The target is the MIP18 family-like domain-containing protein from Archaea, and the binder is a 91-residue minibinder.
Target sequence: MPRFDEVGEALSKVISIMHSKSIVELDMVEAVNIDGNSVYVKLRPPENCLCPYPFFLAALAEKRIKKIENVDKVRVDVILKSITHG
Starting binder sequence: QNIVIILKRLIEKADSIKALFYVLQVILQAYGKGKIDDNEAKELQKIFIKRFKDLLKKQKDEKLAEQYREVLGDDPDIIYIAFKKYRRYIE

Backbone model:
Amino acid sequence: MPRFDEVGEALSKVISIMHSKSIVELDMVEAVNIDGNSVYVKLRPPENCLCPYPFFLAALAEKRIKKIENVDKVRVDVILKSITHG
Amino acid sequence: QNIVIILKRLIEKADSIKALFYVLQVILQAYGKGKIDDNEAKELQKIFIKRFKDLLKKQKDEKLAEQYREVLGDDPDIIYIAFKKYRRYIE
């Protein structure tokens, strides 16, 4: 079973080149749930737009979390704000 | 109407790592809208990664260059995985 601190450290290494900051420094980590050897993360990007770049960051996060020894399944989802909230 | 040729030119014209990652957003959007197929997306991924490595060689800040190099790691399909995530979300 992976520990929360292991997941947190992996997330801190996910760097957004566009912002020159980690996704943790950008306060993008909305939720982390660990269920046995499965890890689920929700990311909320700081930009209020339907931008595809955060999905690249989600893919990076999945890759880093998957490297943790006791992780079998990883899913990182992006939560985007509605464009209609003008 | 060869969107792939246009995207290749945008990759090659990017003269900084940040500019290259703005081009990444354009490529992701084109894939999400169905303007390029899976084979074209994988081709553009290879060209993008090659350009990224070329620009890293020119990066004089070695600490920053190492940080950016780790962004892509060794996974040849990391950007393709992002393509699939984005398209699934906008369906």
Every structure and every outcome described here was computed by a model; none was measured in an experiment.

In round 1 the baseline was the starting design, and three mutations were made together: I17L and L28D on the binder's helix 2, and K85F on its helix 5. Binder I17 had rested on the target's own I17, and L28 on the target's P52. K85 had done more, lying against F55, A58 and A59, pairing its charge with E62, and hydrogen-bonding through its side chain to the backbone of V76. Modelled in complex with the target, the triple variant was seemingly a much weaker binder, so the baseline stayed. The model gave no trustworthy placement for the new side chains. One likely factor is that phenylalanine cannot pair with E62 as lysine does, but the three changes cannot be separated.

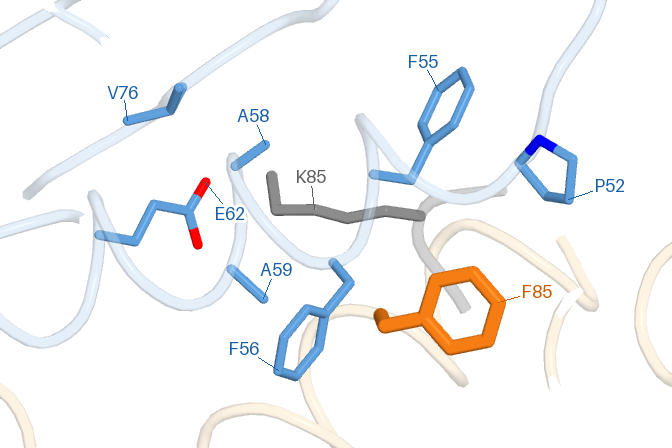
K85F laid onto the earlier design's pose, with the old side chain in gray, the new one in orange and target residues P52, F55, F56, A58, A59, E62 and V76 in blue. The close-ups each come from a single predicted structure, whose polar contacts are dashed; the description keeps to bonds found in a majority of the models.

Round 2 combined Y68I on helix 4 with I78F and A82S on helix 5. Y68 had touched the target's I17, I78 had sat among F56, A59, L60 and K63, and A82 had lain against F56. Binding was evaluated for the trio, which was predicted to hurt it badly; the baseline was kept. The new contacts could not be placed reliably. Perhaps the larger ring at 78 fitted poorly in a spot that isoleucine already filled, though either partner could be to blame.

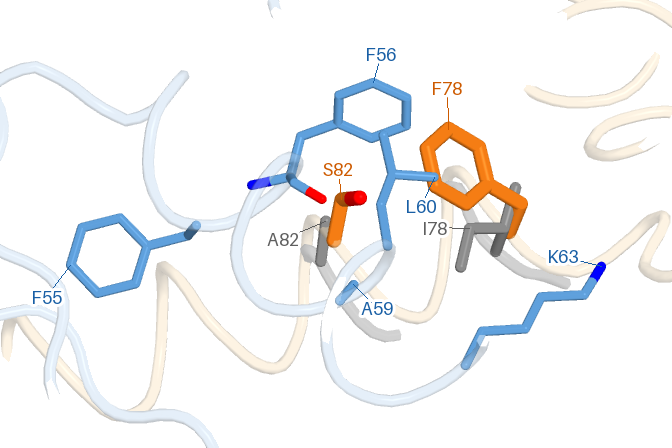
I78F and A82S laid onto the earlier design's pose, with target residues F55, F56, A59, L60 and K63.

Round 3 brought F21L on helix 2 together with K85W and Y86L on helix 5. F21 had met I17, Y53 and F56 of the target; K85 had its contacts with E62 and its neighbours; Y86 had covered P52 and F55. Provided all three mutations are present, the binder's hold on the target was predicted to loosen greatly, and the baseline did not change. No dependable pose came with the result. Two aromatic rings and one positive charge were lost at once, which may explain the drop without saying which loss mattered most.

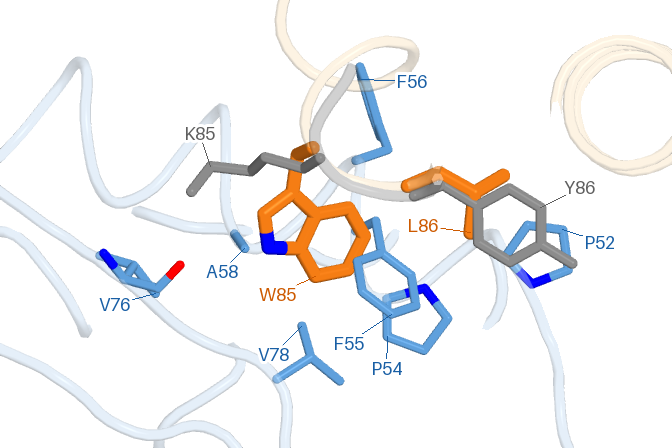
K85W and Y86L laid onto the earlier design's pose, with target residues P52, P54, F55, F56, A58, V76 and V78.

Round 4 joined I17Y and K18I on helix 2 to L72K on helix 4. Binder I17 had packed against the target's I17, K18 had made only marginal contact with I17, M18 and S20, and L72 had covered F56. The variant was predicted to associate with the target far less readily than the baseline, which therefore remained. Where the new side chains went is uncertain. L72K would set a charge against the greasy ring of F56, a plausible cost, but not one this round isolates.

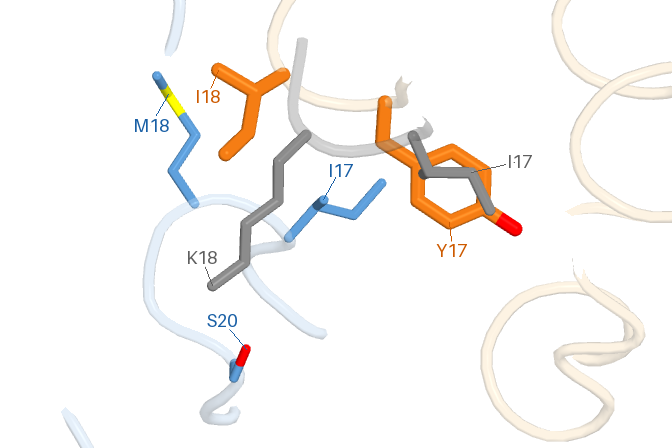
K18I and I17Y, with target residues I17, M18 and S20.

Round 5 was a single mutation, F21M, at the helix 2 position that had touched the target's I17, Y53 and F56. With it, the binder may well bind the target just as before, according to the prediction, and F21 stayed in the baseline. M21 still reached Y53 and F56 and met M18 in place of I17. Elsewhere Y68 gained a hydrogen bond to the backbone of I15, while V71 let go of I17 and F56. Methionine is also large and hydrophobic, which probably explains why the swap was tolerated.

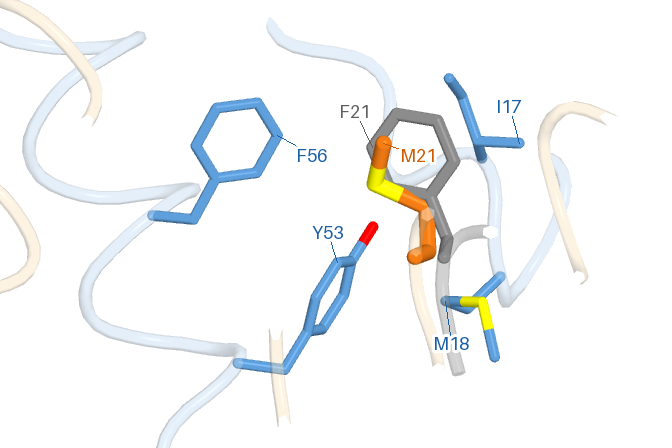
F21M, with target residues I17, M18, Y53 and F56.

Round 6 was L24V, also on helix 2, where leucine had packed against F56. The binder with this mutation was predicted to underperform the baseline, so L24 was retained. The model did not settle on a pose for V24. Valine is smaller than leucine and may have left F56 less well covered.

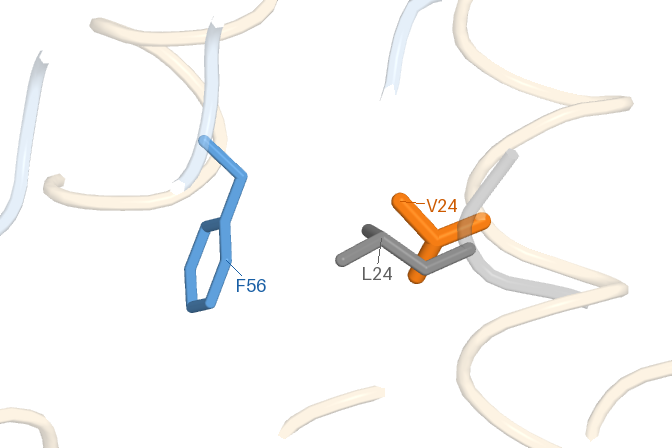
L24V, with target residue F56.

Round 7 put Y68F on helix 4 together with A82P and K85R on helix 5. Y68 had touched the target's I17, A82 had lain on F56, and K85 had held E62 and the backbone of V76. The modelled complex of this variant was seemingly that of a weaker binder, and the baseline carried on. The new contacts were again unresolved. K85R keeps the positive charge, so suspicion falls more naturally on A82P, since proline tends to disrupt a helix; that remains an inference.

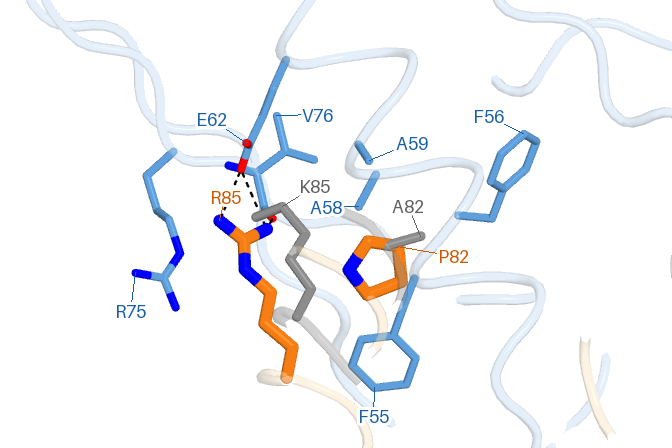
K85R and A82P, with target residues F55, F56, A58, A59, E62, R75 and V76.

Round 8 was V71D alone, on helix 4, where valine had touched the target's I17 and F56. Binding was evaluated for it, and the prediction was that it neither helped nor hurt; V71 stayed. The contacts nevertheless changed a good deal. D71 formed salt bridges with R64 and K67, its backbone hydrogen-bonded to K63, and it lay against L60. Meanwhile E70 lost its own salt bridge with R64. An acid suits this basic patch, but the gain may have been offset by what was given up nearby.

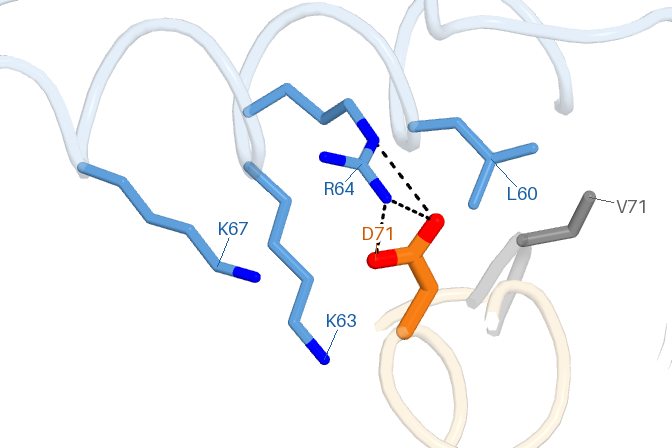
V71D, with the old binder laid onto the new pose and target residues L60, K63, R64 and K67.

Round 9 grouped F21W on helix 2, Y68R on helix 4 and K85D on helix 5. F21 had packed against I17, Y53 and F56, Y68 against I17, and K85 had paired with E62. Provided these three are present, the hold on the target was predicted to loosen severely, leaving the baseline as it was. No firm pose was available. K85D replaces an attraction to E62 with a likely repulsion, which probably contributed.

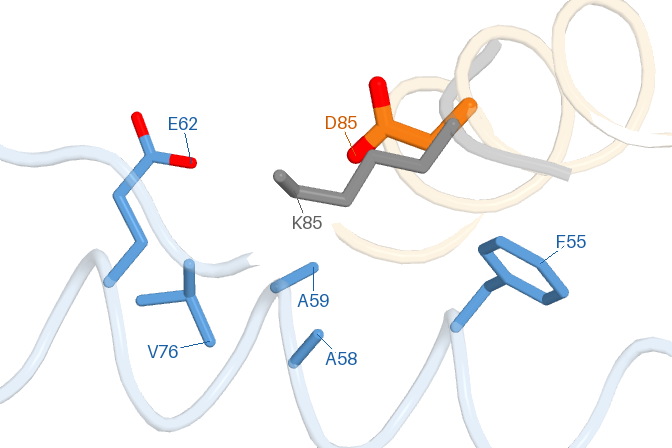
K85D, with target residues F55, A58, A59, E62 and V76.

Round 10 returned to position 24 with L24D, again replacing the leucine that had covered F56. This variant was predicted to associate with the target as readily as the baseline, so nothing was carried forward. The whole pose shifted. D24 now sat by P52, the binder's F52 took up contact with the target's F56, and Q25 hydrogen-bonded to the backbone of L50, while F21 and Y22 lost contacts. The shift may have compensated for the lost leucine, so this is weak evidence that an acid suits the original arrangement.

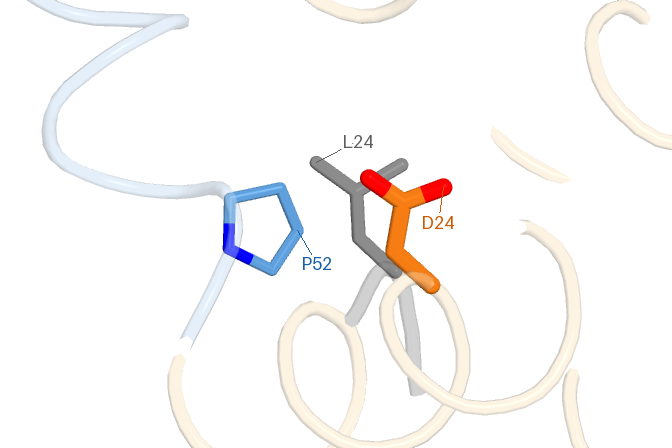
L24D, with the old binder laid onto the new pose and target residue P52.

Round 11 combined E70Y and L72E on helix 4 with A82G on helix 5. E70 had formed a salt bridge with R64, while L72 and A82 had both lain against F56. With these mutations the binder may well bind the target far less avidly, by the model's estimate, and the baseline stood. The new contacts were not resolved. Removing an acid that faced R64 and placing one against F56 both run against simple chemistry, though their shares cannot be divided.

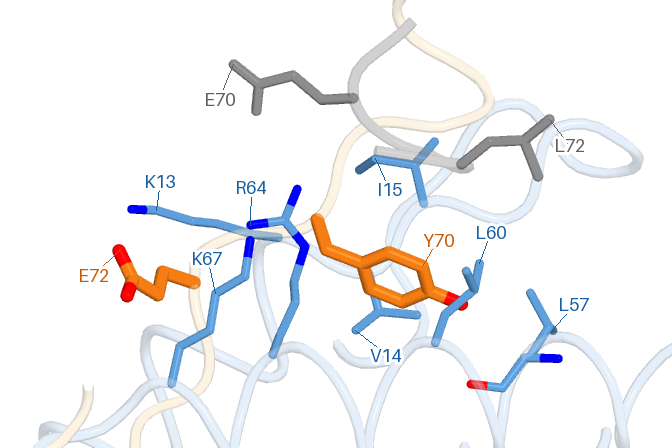
E70Y and L72E laid onto the earlier design's pose, with target residues K13, V14, I15, L57, L60, R64 and K67.

Round 12 was L28F alone, on helix 2, where leucine had touched P52. The binder with L28F was predicted to outbind the baseline by a wide margin, and it became the new baseline. F28 still met P52. Y68 gained hydrogen bonds to the backbone of I15 and I17, while L24 lost F56 and E70 lost R64. A larger hydrophobic side chain may cover the proline better, but the contacts alone do not account for so large a gain.

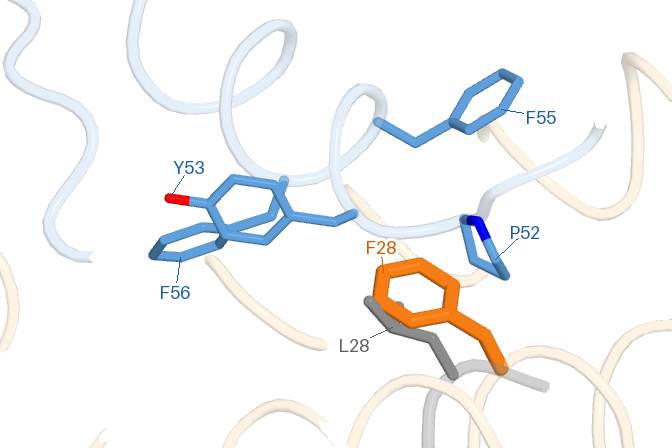
L28F, with target residues P52, Y53, F55 and F56.

Round 13, now built on F28, was Y89M near the end of helix 5, where tyrosine had touched F55 and L80. Modelled with the target, this variant was seemingly a weaker binder, and Y89 was kept. M89 reached the same two residues, so the list of partners does not explain the drop. The loss of an aromatic ring beside F55 is a reasonable guess.

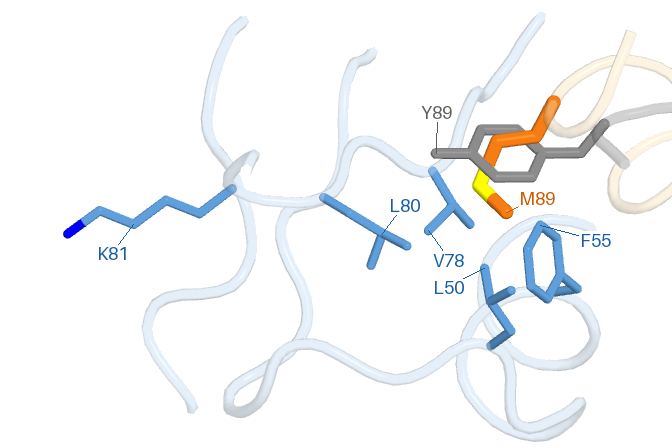
Y89M, with target residues L50, F55, V78, L80 and K81.

Round 14 took I17M and F28N on helix 2 with Y89L on helix 5. Binder I17 had packed on the target's I17, F28 on P52, and Y89 on F55 and L80. Binding was evaluated for the set, which was predicted to hurt it severely; the baseline held its place. No reliable pose emerged. F28N puts a small polar group where a large hydrophobic one had covered P52, a likely part of the loss.

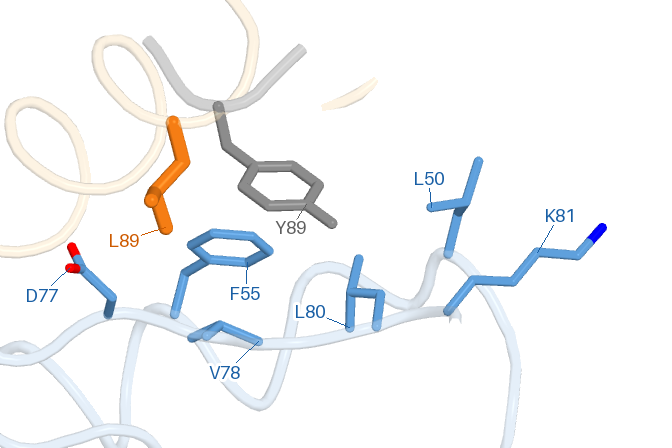
Y89L laid onto the earlier design's pose, with target residues L50, F55, D77, V78, L80 and K81.

Round 15 was I78V on helix 5, where isoleucine had touched A59, L60 and K63. Provided I78V is present, the binder's hold was predicted to loosen, so I78 remained. V78 kept A59 and L60 but lost K63. E70 regained its salt bridge with R64, yet Y68 lost both of its backbone hydrogen bonds. Valine's smaller size may be the root of it.

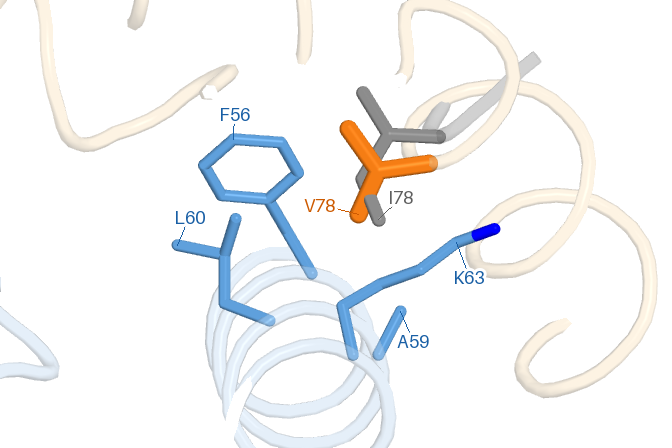
I78V, with target residues F56, A59, L60 and K63.

Round 16 was L64F on helix 4, where leucine had rested on the target's I15 and I17. The variant was predicted to associate far less readily than the baseline, which was unchanged. F64 touched the same two residues, and E70 even gained salt bridges with R64 and K67. The contacts do not explain the size of the loss; the bulk of the ring may be hard to accommodate here.

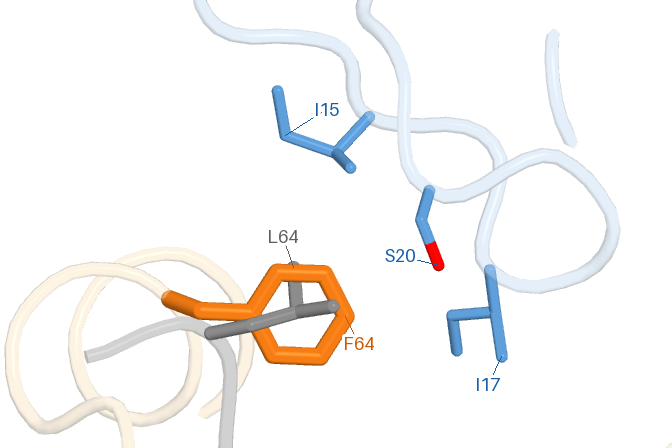
L64F, with target residues I15, I17 and S20.

Round 17 combined F28M on helix 2, V71D on helix 4 and I78V on helix 5. F28 had covered P52, V71 had only grazed L60 and R64, and I78 had touched A59, L60 and K63. With all three, the binder may well bind the target more avidly, the model suggested, and they were carried forward together as the new baseline. M28 stayed on P52, and V78 kept A59 and L60. D71 paired with R64, hydrogen-bonded to K63 through its backbone, and met L60. The acid's attraction to R64 may have helped. I78V alone had been predicted to weaken binding, so the gain probably lies with the other two or with the combination, and F28M was never modelled alone.

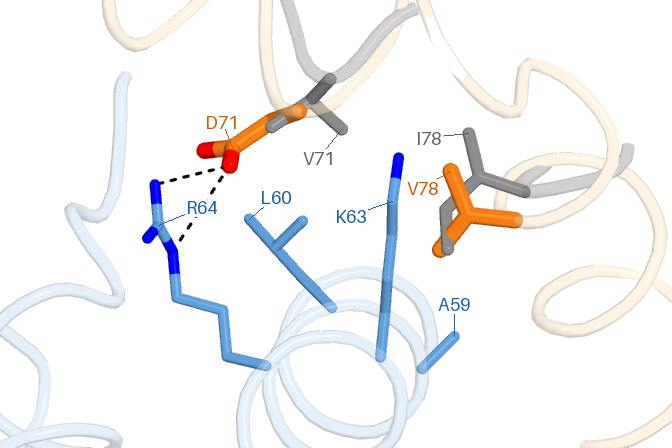
I78V and V71D, with target residues A59, L60, K63 and R64.

Round 18 joined Q25N on helix 2, F52L on helix 3 and L64F on helix 4. Q25 had touched P52 and Y53 and hydrogen-bonded to the backbone of Y53; F52 and L64 had no steady contact with the target. The binder with these mutations was predicted to underperform the baseline, which was kept. N25 preserved all of Q25's contacts, and F64 gained I15 and I17. However, E70 lost its links to K63 and K67, and L72 came away from F56. Those losses fit the result, but do not assign it to one mutation.

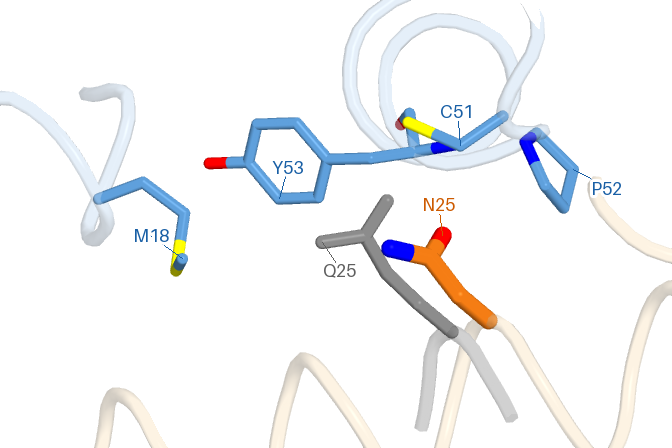
Q25N, with target residues M18, C51, P52 and Y53.

Round 19 was Q25N alone, replacing the same glutamine with its contacts to P52 and Y53. The modelled complex was seemingly that of a weaker binder, so Q25 stayed. N25 kept the old contacts and added L50, but E70 again lost K63 and K67. Asparagine's shorter side chain may require a small adjustment that is paid for on helix 4.

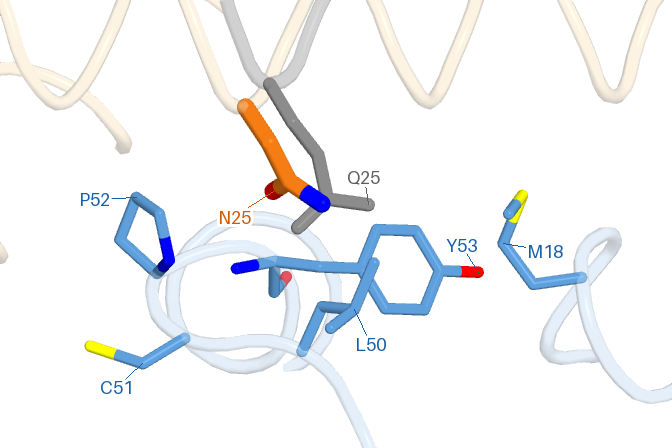
Q25N, with target residues M18, L50, C51, P52 and Y53.

The best design overall was therefore the one from round 17. It differs from the start by L28M, V71D and I78V, and was predicted to bind far better than the starting design.
Final binder sequence: QNIVIILKRLIEKADSIKALFYVLQVIMQAYGKGKIDDNEAKELQKIFIKRFKDLLKKQKDEKLAEQYREDLGDDPDVIYIAFKKYRRYIE

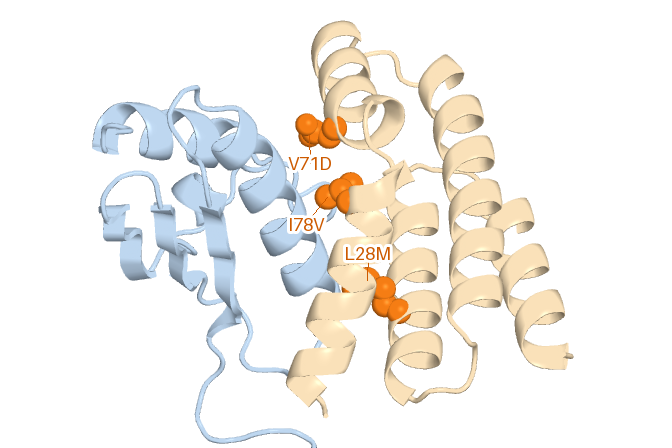
The whole final complex, with the target in pale blue, the binder in pale orange, and the side chains that differ from the start as orange spheres.

What does this target seem to want? The predictions favor a hydrophobic surface with a few well-placed charges. On helix 2, position 28 should carry a large hydrophobic side chain over P52: phenylalanine was clearly favored over leucine, and methionine did well in company, while the sets with aspartate or asparagine there fared badly. Position 21 accepts phenylalanine or methionine. Position 24 is best left as leucine, since valine was worse and aspartate held level only with a shifted pose. Glutamine at 25 is favored over asparagine.

On helix 4, an acid at 71 suits the basic patch of K63, R64 and K67, although alone it made no difference. E70 serves the same patch, and its one replacement came in a poor set. Leucine at 64 should not become phenylalanine. L72 faces F56, and both sets that put a charge there did poorly.

On helix 5, keep lysine at 85 to face E62; every set that changed it lost ground, though none isolates it. Tyrosine at 89 is favored over methionine. Isoleucine at 78 beat valine alone, yet valine was acceptable in the best combination. Avoid burying charge against F56, reversing charge near E62, or placing proline in the helix at 82, remembering that these three warnings rest on grouped mutations.